# Redesigning an antibody Fv against a Se/S carrier protein-like domain

The target is the putative Se/S carrier protein-like domain-containing protein from Clostridia.

Target sequence: MDVRMITVSSQTIAIKAQRMLRKNGIRCKIVRPSPRQTPHGCGFGLQVDVYSVAAAMDFLEAADIPFGDVVG

Starting antibody Fv, heavy then light, each chain numbered sequentially: VH: EVQLVESGGGVVQPGGSLRLSCAASGFINPNSGTHWVRQAPGKGLEWVSVIYFNGRFIYYADSVKGRFSISRDDSKNSLYLQMNSLRTEDTALYYCAKTEWKFRSERRRTRTIEEVWGQGTTVTVSS VL: QSVLTQPPSASGTPGQRVTISCSGSSSNGGPAAINWYQQLPGTAPKLLIYSNSNRPSGVPDRFSGSKSGTSASLAISGLQSEDEADYYCAALHINLQLVFGGGTKLTVL

Backbone model:
């Protein structure tokens, strides 16, 4: 299964985002990025399937929830 | 760069149907959504519908819900808007637009959006 | 039906700074991120600003966006004659319906 990780800066943002995405039908796990995925080793990730990434990012925009890079 | 070309517009009577097409010139990756946006003569922009890459997420404006259906055919790099039960207020120039998130890579240092619009196809609904 | 309110017109002279406002109610235009579009006469719209304040590649830095609460603003500095166009703000509603403002016709005197 192909997944992508949407990076966010804090656990509070990650929990808020996960809750909102799940409410809108997007399965989402909160994960910690590996050092390779974020070489500076900071932050949290929202793991979603590849088919949901664009919709997930638009839901985050609709809720004005800040997010960083998408890695996978 | 992806180019979009709309077709299928025309003149129909109220209650009629039309199918609009939006042909894309390139690969559509999963970080994109494709929209239909319309503009009545002399008026502003009105969003109509969106479909995401795999068709799992499809949304409509309230004014067209139940009458219009968006779909895609990946084998033809094409998107469609089936318009049924047309009304005079559906008269407009219909644009297809593709919004794509671009992420950090060897050639791109920051996240950005690329958005491409077609030139539009005209739909006229009149008696 | 649009919940985003823009002035119907704006004007300035070359070299000036012009600001176009976009305001929405919290129930419909809520805290959502705001995009701005430019539509030159007879052409398709072009994205100028996304996520409140970011410019896509190829958009000059004299275009800038900002947002405070339910109010957003597009600023154009160093106004040029080619900036004469219609300008629209847009917000993505939580149900992923996109909502455009009514548009502002900018005239360069």
């Amino acid at each position: 299964m192909d997944v992508r990780m949407i990076t966010v800066s804090s656990q509070t943002i990650a929990i808020k985002a996960q809750r909102m995405l799940r409410k809108n039908g997007i399965r989402c796990k909160i994960v910690r990025p590996s050092p390779r995925q974020t070489p500076h080793g900071c932050g949290f990730g929202l793991q979603v399937d590849v088919y949901s990434v664009a919709a997930a990012m638009d839901f985050l925009e609709a809720a004005d929830i800040p997010f960083g890079d998408v890695v996978g | 760069e992806v180019q979009l070309v709309e077709s299928g517009g025309g003149v129909v009577q109220p209650g009629g149907s039309l199918r609009l097409s939006c042909a894309a010139s390139g690969f559509i990756n999963p970080n994109s959504g494709t929209h239909w946006v319309r503009q009545a003569p002399g008026k502003g922009l009105e969003w109509v519908s969106v479909i995401y890459f795999n068709g799992r997420f499809i949304y409509y404006a309230d004014s067209v819900k139940g009458r219009f259906s968006i779909s895609r055919d990946d084998s033809k790099n094409s998107l469609y808007l089936q318009m049924n039960s047309l009304r005079t207020e559906d008269t407009a120039l219909y644009y297809c637009a593709k919004t794509e998130w671009k992420f950090r890579s060897e050639r791109r240092r920051t996240r950005t959006i690329e958005e491409v619009w077609g030139q539009g196809t005209t739909v006229t609904v009149s008696s | 039906q649009s919940v985003l309110t823009q002035p119907p017109s704006a004007s300035g002279t070359p070299g000036q700074r012009v600001t176009i406002s976009c305001s929405g109610s919290s129930s419909n235009g809520g805290p959502a991120a705001i995009n701005w579009y430019q539509q030159l006469p007879g052409t398709a719209p072009k994205l100028l600003i996304y996520s409140n304040s970011n410019r896509p590649s190829g958009v000059p830095d004299r275009f800038s966006g900002s947002k405070s609460g339910t109010s957003a603003s597009l600023a154009i500095s160093g106004l040029q004659s080619e900036d004469e166009a219609d300008y629209y703000c847009a917000a993505l509603h939580i149900n992923l319906q996109l909502v455009f403002g009514g548009g502002t016709k900018l005239t360069v005197l």

Every structure and every binding outcome on this page is computed by a model; none has been measured.

## Heavy Y52T with heavy R111G

Heavy Y52, in CDR-H2, packs against target A54, A55 and D58 and hydrogen-bonds to D58. Heavy R111, in CDR-H3, lies against target F67 and hydrogen-bonds to the backbone of F67 and G68. This candidate swaps both.

Introducing Y52T and R111G into the binder is predicted to decrease its affinity for the target by a large margin, so the starting design remains the reference. T52 only grazes D58, G111 has no steady contact, and the whole pose shifts. Neighboring heavy F53 and N54 also lose target Y51. Glycine has no side chain to replace arginine's contacts, which probably contributes, but the pair can't be separated.

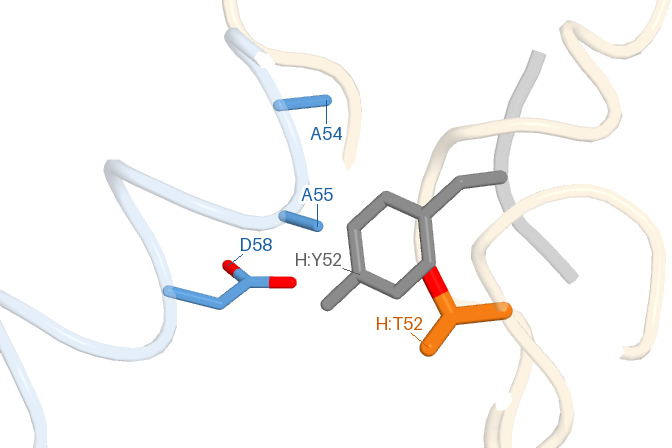
Heavy Y52T beside target A54, A55 and D58, with the old side chain in gray, the new one in orange and the target in blue. Here and below, any dashes link polar atoms that lie close in one sampled model; only those that persist from model to model count as bonds in the text.

## Heavy Y52V with heavy N54T

This candidate swaps heavy Y52 again, with the same contacts at stake, together with heavy N54, a CDR-H2 neighbor that packs on target Y51.

Probably, Y52V and N54T together leave the binder binding the target much less tightly, and the reference stays. V52 keeps only A55, and T54 has no steady contact. New contacts from heavy F53 to target S52 and from light N52 to D64 don't make up for this in the prediction. Valine is smaller than tyrosine and can't hydrogen-bond through its side chain, which may be part of the cost.

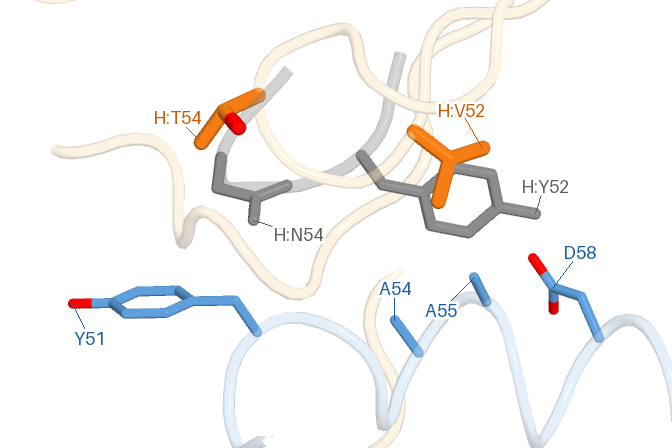
Heavy Y52V and N54T near target Y51, A54, A55 and D58.

## Heavy Y52A with heavy F53G

Here heavy Y52 is swapped along with heavy F53, the next CDR-H2 residue, which packs on target Y51.

The Y52A and F53G mutations are predicted to spare affinity for the target: the candidate comes out about level, and the reference is kept. Yet neither new residue has a steady contact, and heavy N54 loses Y51. Heavy N31 now packs on Y51, heavy R111 on M57, and light N52 hydrogen-bonds to D64. These gains may compensate, but the contacts don't really explain why this pair holds up when the two earlier Y52 swaps do not.

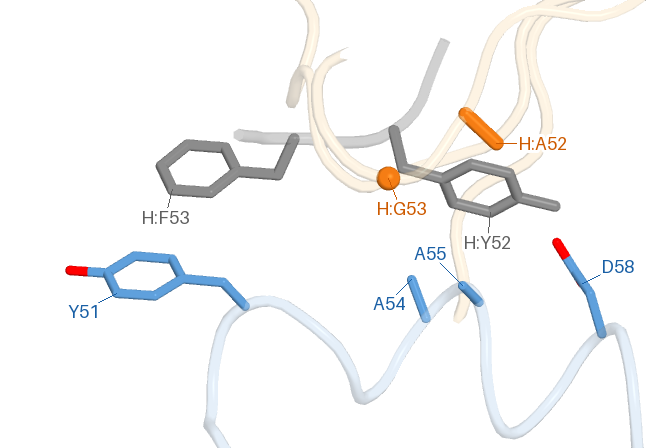
Heavy Y52A and F53G near target Y51, A54, A55 and D58.

## Heavy N31S with light S51I

Heavy N31, in CDR-H1, makes only marginal contact with target V53 and A54. Light S51, in CDR-L2, hydrogen-bonds to target E61. Both are swapped.

Introducing N31S and S51I into the binder is predicted to decrease its affinity for the target, and the reference doesn't change. S31 sits much as N31 did. I51 packs on E61 and F67 but can't hydrogen-bond through its side chain, and heavy W101 loses its packing on E61. A greasy side chain facing an acidic one is a plausible weakness, even though light N35 picks up a hydrogen bond to E61.

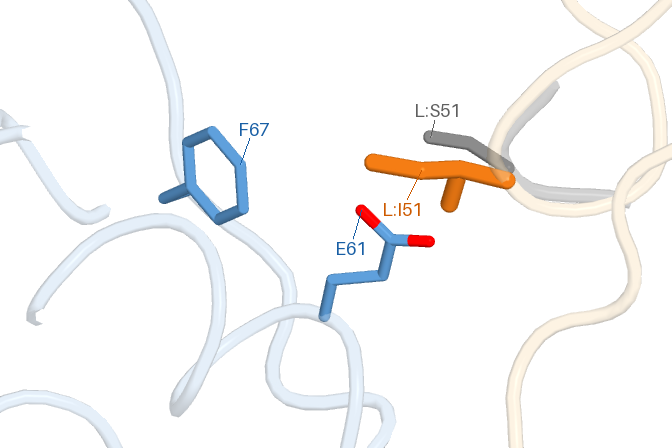
Light S51I beside target E61 and F67.

## Heavy N31Y with heavy R111K

The same CDR-H1 position, with its marginal contacts, is swapped to tyrosine. Heavy R111, which packs on target F67 and bonds to the backbone of F67 and G68, becomes lysine.

Probably, N31Y and R111K together leave the binder binding the target more tightly, and this candidate becomes the reference. Y31 hydrogen-bonds to target R4 and packs on V53, M57 and V70. K111 still packs on F67 and bonds to its backbone, but gives up G68. Tyrosine's larger, aromatic side chain likely explains the new contacts at position 31, though the trial doesn't isolate either swap.

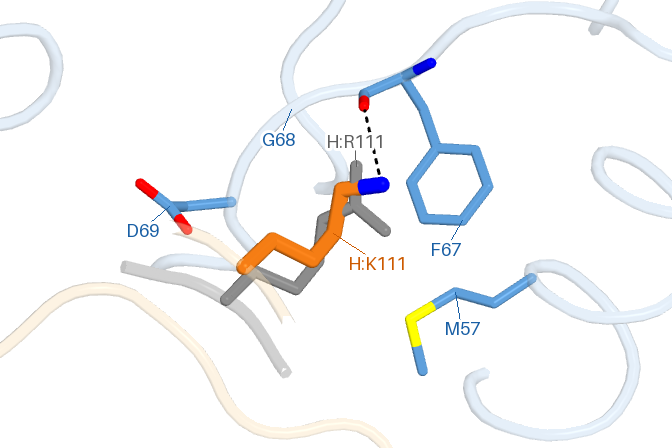
Heavy R111K near target M57, F67, G68 and D69.

## Heavy Y52S with heavy F53K

In the new reference, heavy Y52 still packs on target A54, A55 and D58 and hydrogen-bonds to D58, while heavy F53 packs on V50 and Y51. Both are swapped.

The Y52S and F53K mutations are predicted to compromise affinity for the target severely, so the reference stands. The model finds no placement it trusts for either residue, so there are no new contacts to read. Lysine does put a positive charge where an aromatic ring had met V50 and Y51, a plausible but unproven reason.

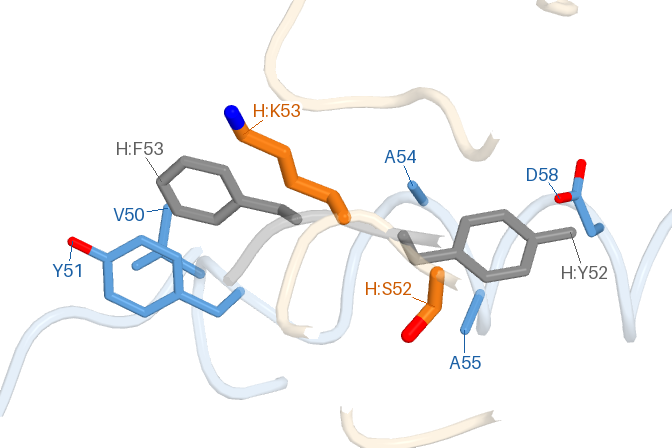
Heavy Y52S and F53K near target V50, Y51, A54, A55 and D58.

## Heavy P30I with light I94L

Heavy P30, in CDR-H1, packs on target V50. Light I94, in CDR-L3, packs on target M20, A62 and A63. Each is swapped for another nonpolar residue.

Introducing P30I and I94L into the binder is predicted to increase its affinity for the target, and this candidate becomes the reference. I30 reaches R4 and V53 as well as V50. L94 keeps A62 and A63 but leaves M20. On the light chain, A32 now packs on A62, A33 forms a backbone-to-backbone hydrogen bond with E61, and N52 bonds to D64. Isoleucine's nonpolar side chain suits V50 and V53, a likely contributor, though the two swaps are not separated.

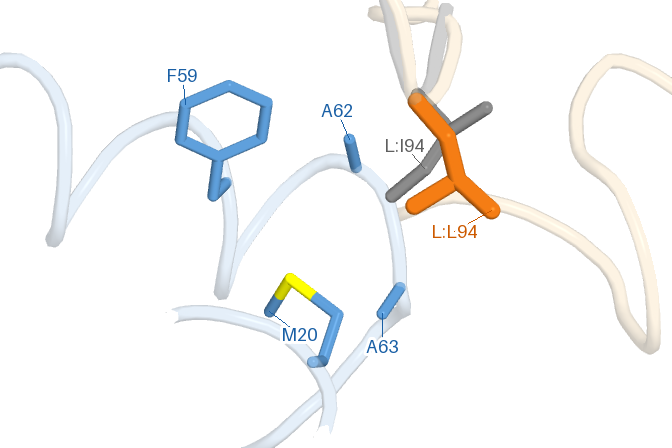
Light I94L near target M20, F59, A62 and A63.

## Heavy Y31L with light A32E

Heavy Y31 hydrogen-bonds to target R4 and packs on V53 and V70. Light A32, in CDR-L1, packs on target A62. Both are swapped.

Probably, Y31L and A32E together leave the binder binding the target far less tightly; the reference is unchanged. L31 only brushes A54, and E32 only brushes A62. Heavy I30 loses V53, heavy R56 loses Y51, and the light A33 backbone bond to E61 goes too. Leucine can't replace tyrosine's hydrogen bond to R4, a likely part of the loss.

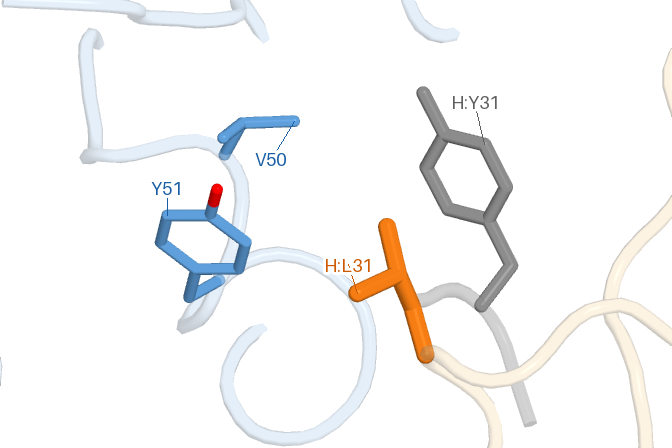
Heavy Y31L near target V50 and Y51, with the old binder laid onto the new pose.

## Heavy R107G with heavy R108T

Heavy R107 and R108 sit in CDR-H3, and neither has a steady target contact. Both are swapped.

The R107G and R108T mutations are predicted to spare affinity for the target, leaving the reference in place. G107 and T108 make no steady contact either. With nothing at the interface to lose, the level result is unsurprising.

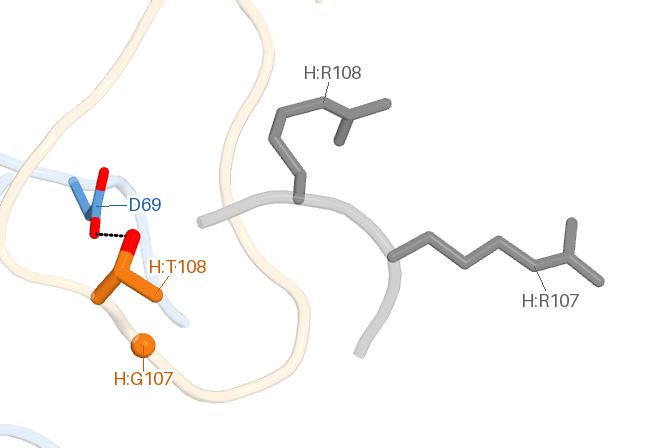
Heavy R107G and R108T near target D69, with the old binder laid onto the new pose.

## Light P31R with light A33S

Two CDR-L1 residues are swapped. Light P31 is at the margin of target A63 and D64, while light A33 packs on target E61 and shares a backbone-to-backbone hydrogen bond with it.

Introducing P31R and A33S into the binder is predicted to leave its affinity for the target about unchanged, and the reference is retained. R31 remains marginal. S33 keeps A33's contacts and adds hydrogen bonds to D64 and to the backbone of E61, while light N28 bonds to the backbone of A62. The contacts don't show why these additions bring no predicted gain.

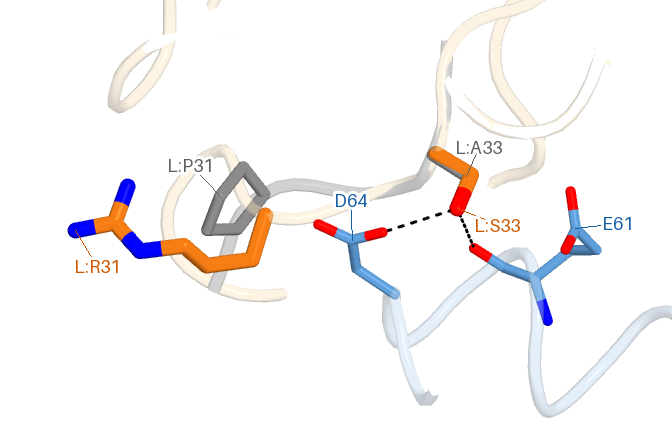
Light P31R and A33S near target E61 and D64.

## Heavy Y52M with light L96I

Heavy Y52, with its packing on target A54, A55 and D58 and its bond to D58, is swapped along with light L96, a CDR-L3 residue that packs on target A55, D58 and F59.

Probably, Y52M and L96I together leave the binder binding the target far less tightly, so the reference holds. M52 keeps A55 and D58 without the hydrogen bond, and I96 loses A55. Heavy I30 loses R4, V50 and V53. Methionine's lack of a hydroxyl accounts for the missing bond, but probably not for the whole drop.

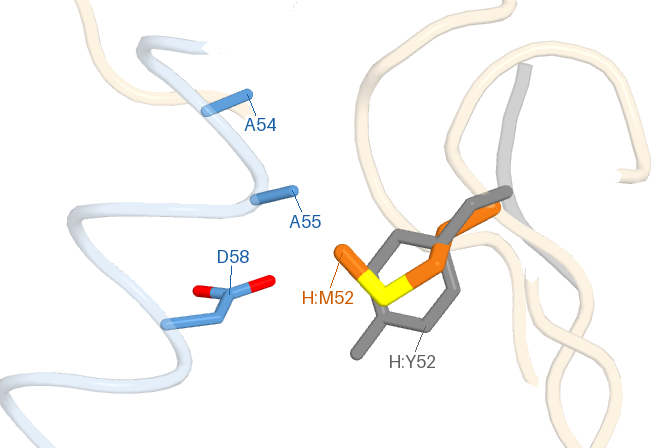
Heavy Y52M near target A54, A55 and D58, with the old binder laid onto the new pose.

## Heavy R107G with light A32S

Heavy R107, without a steady contact, is swapped to glycine again, this time with light A32, which packs on target A62.

The R107G and A32S mutations are predicted to spare affinity for the target, and the reference stays as it is. G107 touches nothing steadily, and S32 still packs on A62. Heavy R104 loses a backbone hydrogen bond to D69, at no visible cost. Serine is nearly as small as alanine, which probably helps it fit.

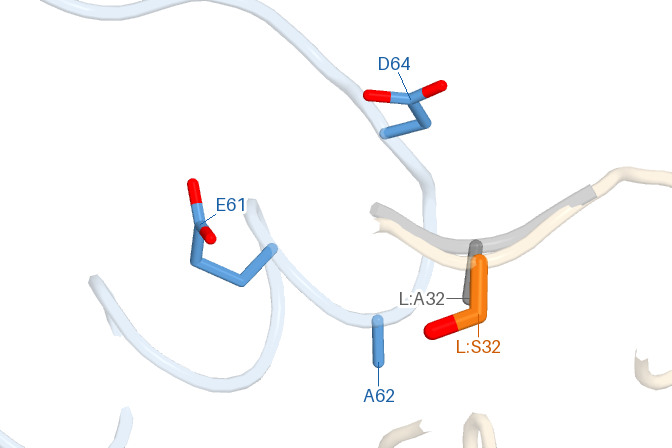
Light A32S near target E61, A62 and D64.

## Heavy N54L with light L92F

Heavy N54 packs on target Y51. Light L92, in CDR-L3, packs on target D58 and A62. Both are swapped for nonpolar residues.

Introducing N54L and L92F into the binder is predicted to leave its affinity for the target about the same, so the reference carries on. L54 and F92 keep their predecessors' contacts. Light L94 loses A62 and A63, while heavy Y59 gains F59 and light A33 gains D64. Preserved packing at both swapped positions is the likeliest reason for the level result.

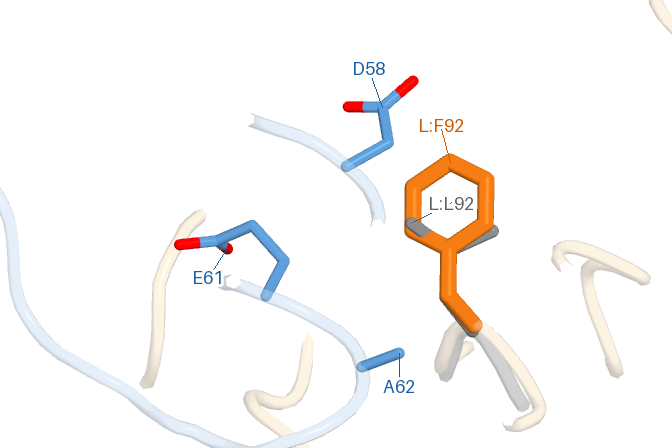
Light L92F near target D58, E61 and A62.

## Light A32Y with light L92N

Light A32, which packs on target A62, and light L92, which packs on D58 and A62, are swapped together.

Probably, A32Y and L92N together leave the binder binding the target less tightly, and the reference is kept. Y32 makes only slight contact with A62 and D64, and N92 retains A62 but not D58. Light L96 loses A55, and heavy R104 loses its backbone bond to D69. Asparagine is polar where leucine had offered a nonpolar surface, which may contribute.

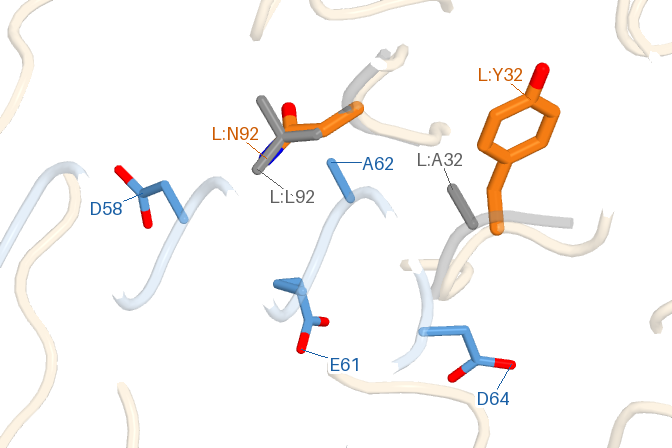
Light A32Y and L92N near target D58, E61, A62 and D64.

## Heavy Y31L with heavy Y52A

Both heavy tyrosines are swapped: Y31, with its bond to target R4 and packing on V53 and V70, and Y52, with its packing on A54, A55 and D58 and its bond to D58.

The Y31L and Y52A mutations are predicted to compromise affinity for the target heavily, leaving the reference as before. L31 packs on Y51 instead, A52 has no steady contact, and the pose shifts. Heavy I30 loses R4, V50 and V53, despite new contacts from heavy F53, R56 and F57. Losing two aromatic, hydrogen-bonding side chains at once is a plausible cause.

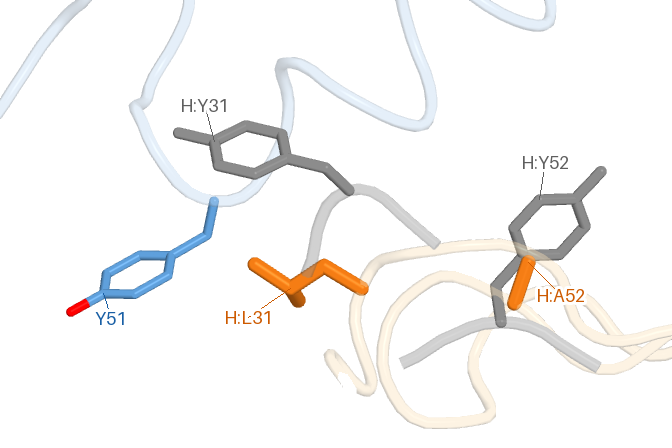
Heavy Y31L and Y52A near target Y51, with the old binder laid onto the new pose.

## Heavy I30Y with heavy W101H

Heavy I30 packs on target R4, V50 and V53. Heavy W101, in CDR-H3, packs on target M57, E61 and F67. Both are swapped.

Introducing I30Y and W101H into the binder is predicted to leave its affinity for the target roughly unchanged, and the reference persists. Y30 keeps only V50. H101 keeps M57 and hydrogen-bonds to D58. Heavy K111 loses its bond to the F67 backbone, and light A32 and A33 lose contacts with A62 and E61. The new polar contact may offset something, but the contacts don't explain how so many losses come free.

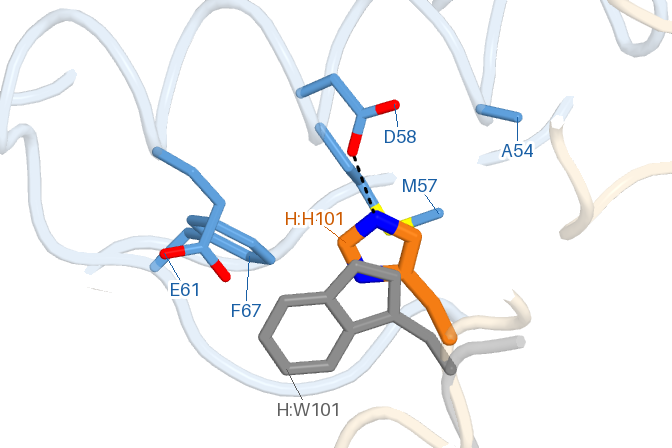
Heavy W101H near target A54, M57, D58, E61 and F67.

## Heavy Y59H with heavy F103Y

Heavy Y59, in CDR-H2, is only marginally in touch with target F59. Heavy F103, in CDR-H3, packs on target M57, D69 and V70. Both are swapped.

Probably, Y59H and F103Y together leave the binder binding the target less tightly, and the reference remains. H59 has no steady contact, and Y103 keeps only V70. Heavy I30 also loses R4, V50 and V53, while heavy R56 gains hydrogen bonds to S52 and the G25 backbone. Tyrosine's added hydroxyl may suit the nonpolar surface of M57 and V70 less well.

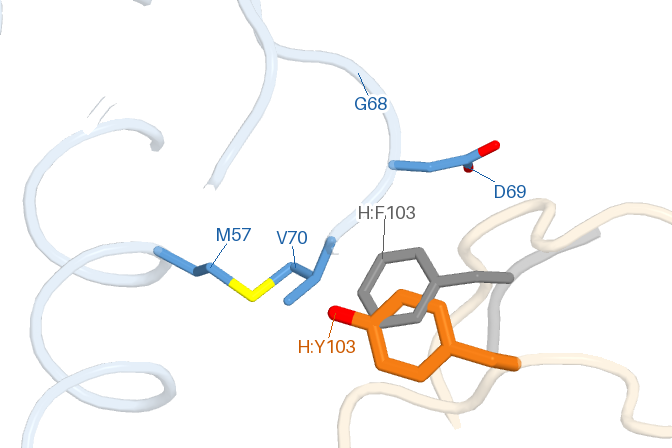
Heavy F103Y near target M57, G68, D69 and V70.

## Heavy Y31F with heavy F103H

Heavy Y31, bonded to target R4 and packed on V53 and V70, is swapped with heavy F103, which packs on M57, D69 and V70.

The Y31F and F103H mutations are predicted to compromise affinity for the target by a wide margin, so the reference is not replaced. F31 just skims A54, and H103 just skims D69. Heavy I30 loses V53, heavy R56 loses Y51, and heavy R104 loses its backbone bond to D69. Phenylalanine keeps the aromatic ring but lacks the hydroxyl needed to bond to R4, a probable part of the cost.

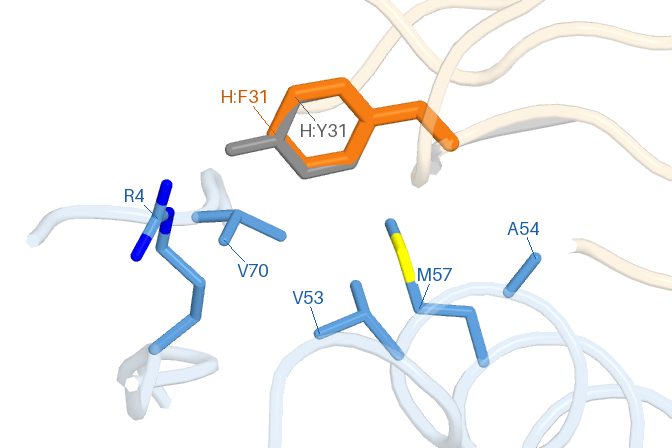
Heavy Y31F near target R4, V53, A54, M57 and V70.

## The best design

The best design overall is the final reference, carrying heavy N31Y, R111K and P30I and light I94L. It is predicted to bind better than the starting Fv.

Final sequence: VH: EVQLVESGGGVVQPGGSLRLSCAASGFINIYSGTHWVRQAPGKGLEWVSVIYFNGRFIYYADSVKGRFSISRDDSKNSLYLQMNSLRTEDTALYYCAKTEWKFRSERRRTKTIEEVWGQGTTVTVSS VL: QSVLTQPPSASGTPGQRVTISCSGSSSNGGPAAINWYQQLPGTAPKLLIYSNSNRPSGVPDRFSGSKSGTSASLAISGLQSEDEADYYCAALHLNLQLVFGGGTKLTVL

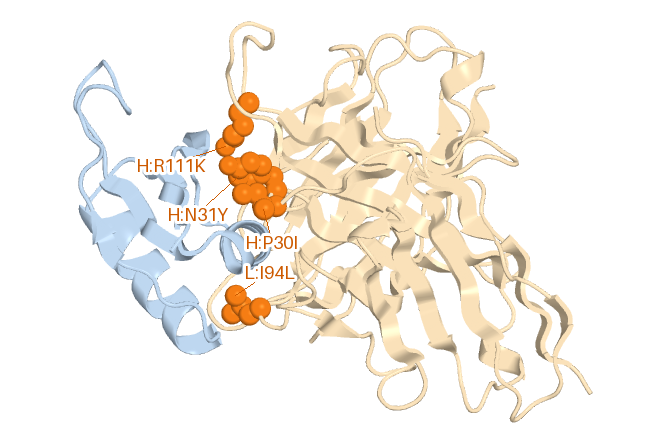
The whole final complex, with the target in pale blue, the binder in pale orange and the side chains that differ from the start as orange spheres.

## What this target wants from a binder

The predictions favor a heavy chain that covers target V50 to D58 with aromatic and nonpolar side chains. At heavy 31, tyrosine looks best: it arrives with a predicted gain, and leucine or phenylalanine there coincides with large losses, though always alongside another swap. Heavy 30 accepts isoleucine, and perhaps tyrosine. Tyrosine is the safest choice at heavy 52, since most replacements accompany large drops, but alanine paired with F53G holds level in the starting background. At heavy 103, phenylalanine is favored over tyrosine or histidine, again with doubt because of the partner swaps.

Charge matters at the edges. Heavy R56 and R104 form salt bridges with target D49 and D69, and light K67 does so with D64; none of the three is tested by a swap, so keeping them is the cautious choice. Heavy 111 seems to want a long, positively charged side chain near F67: lysine appears in a winning pair, glycine in a losing one.

On the light chain, the predictions favor a small residue at 32, a nonpolar one at 92 and leucine at 94 and 96. They also favor serine at 51, where it can hydrogen-bond to E61. Heavy 107 and 108 tolerate change and offer little leverage.

What to avoid, on these predictions, is trimming several heavy-chain contacts at once, placing lysine at heavy 53, or putting a bulky or acidic residue at light 32. Each of these warnings comes from paired swaps, so single swaps would be the natural way to test them.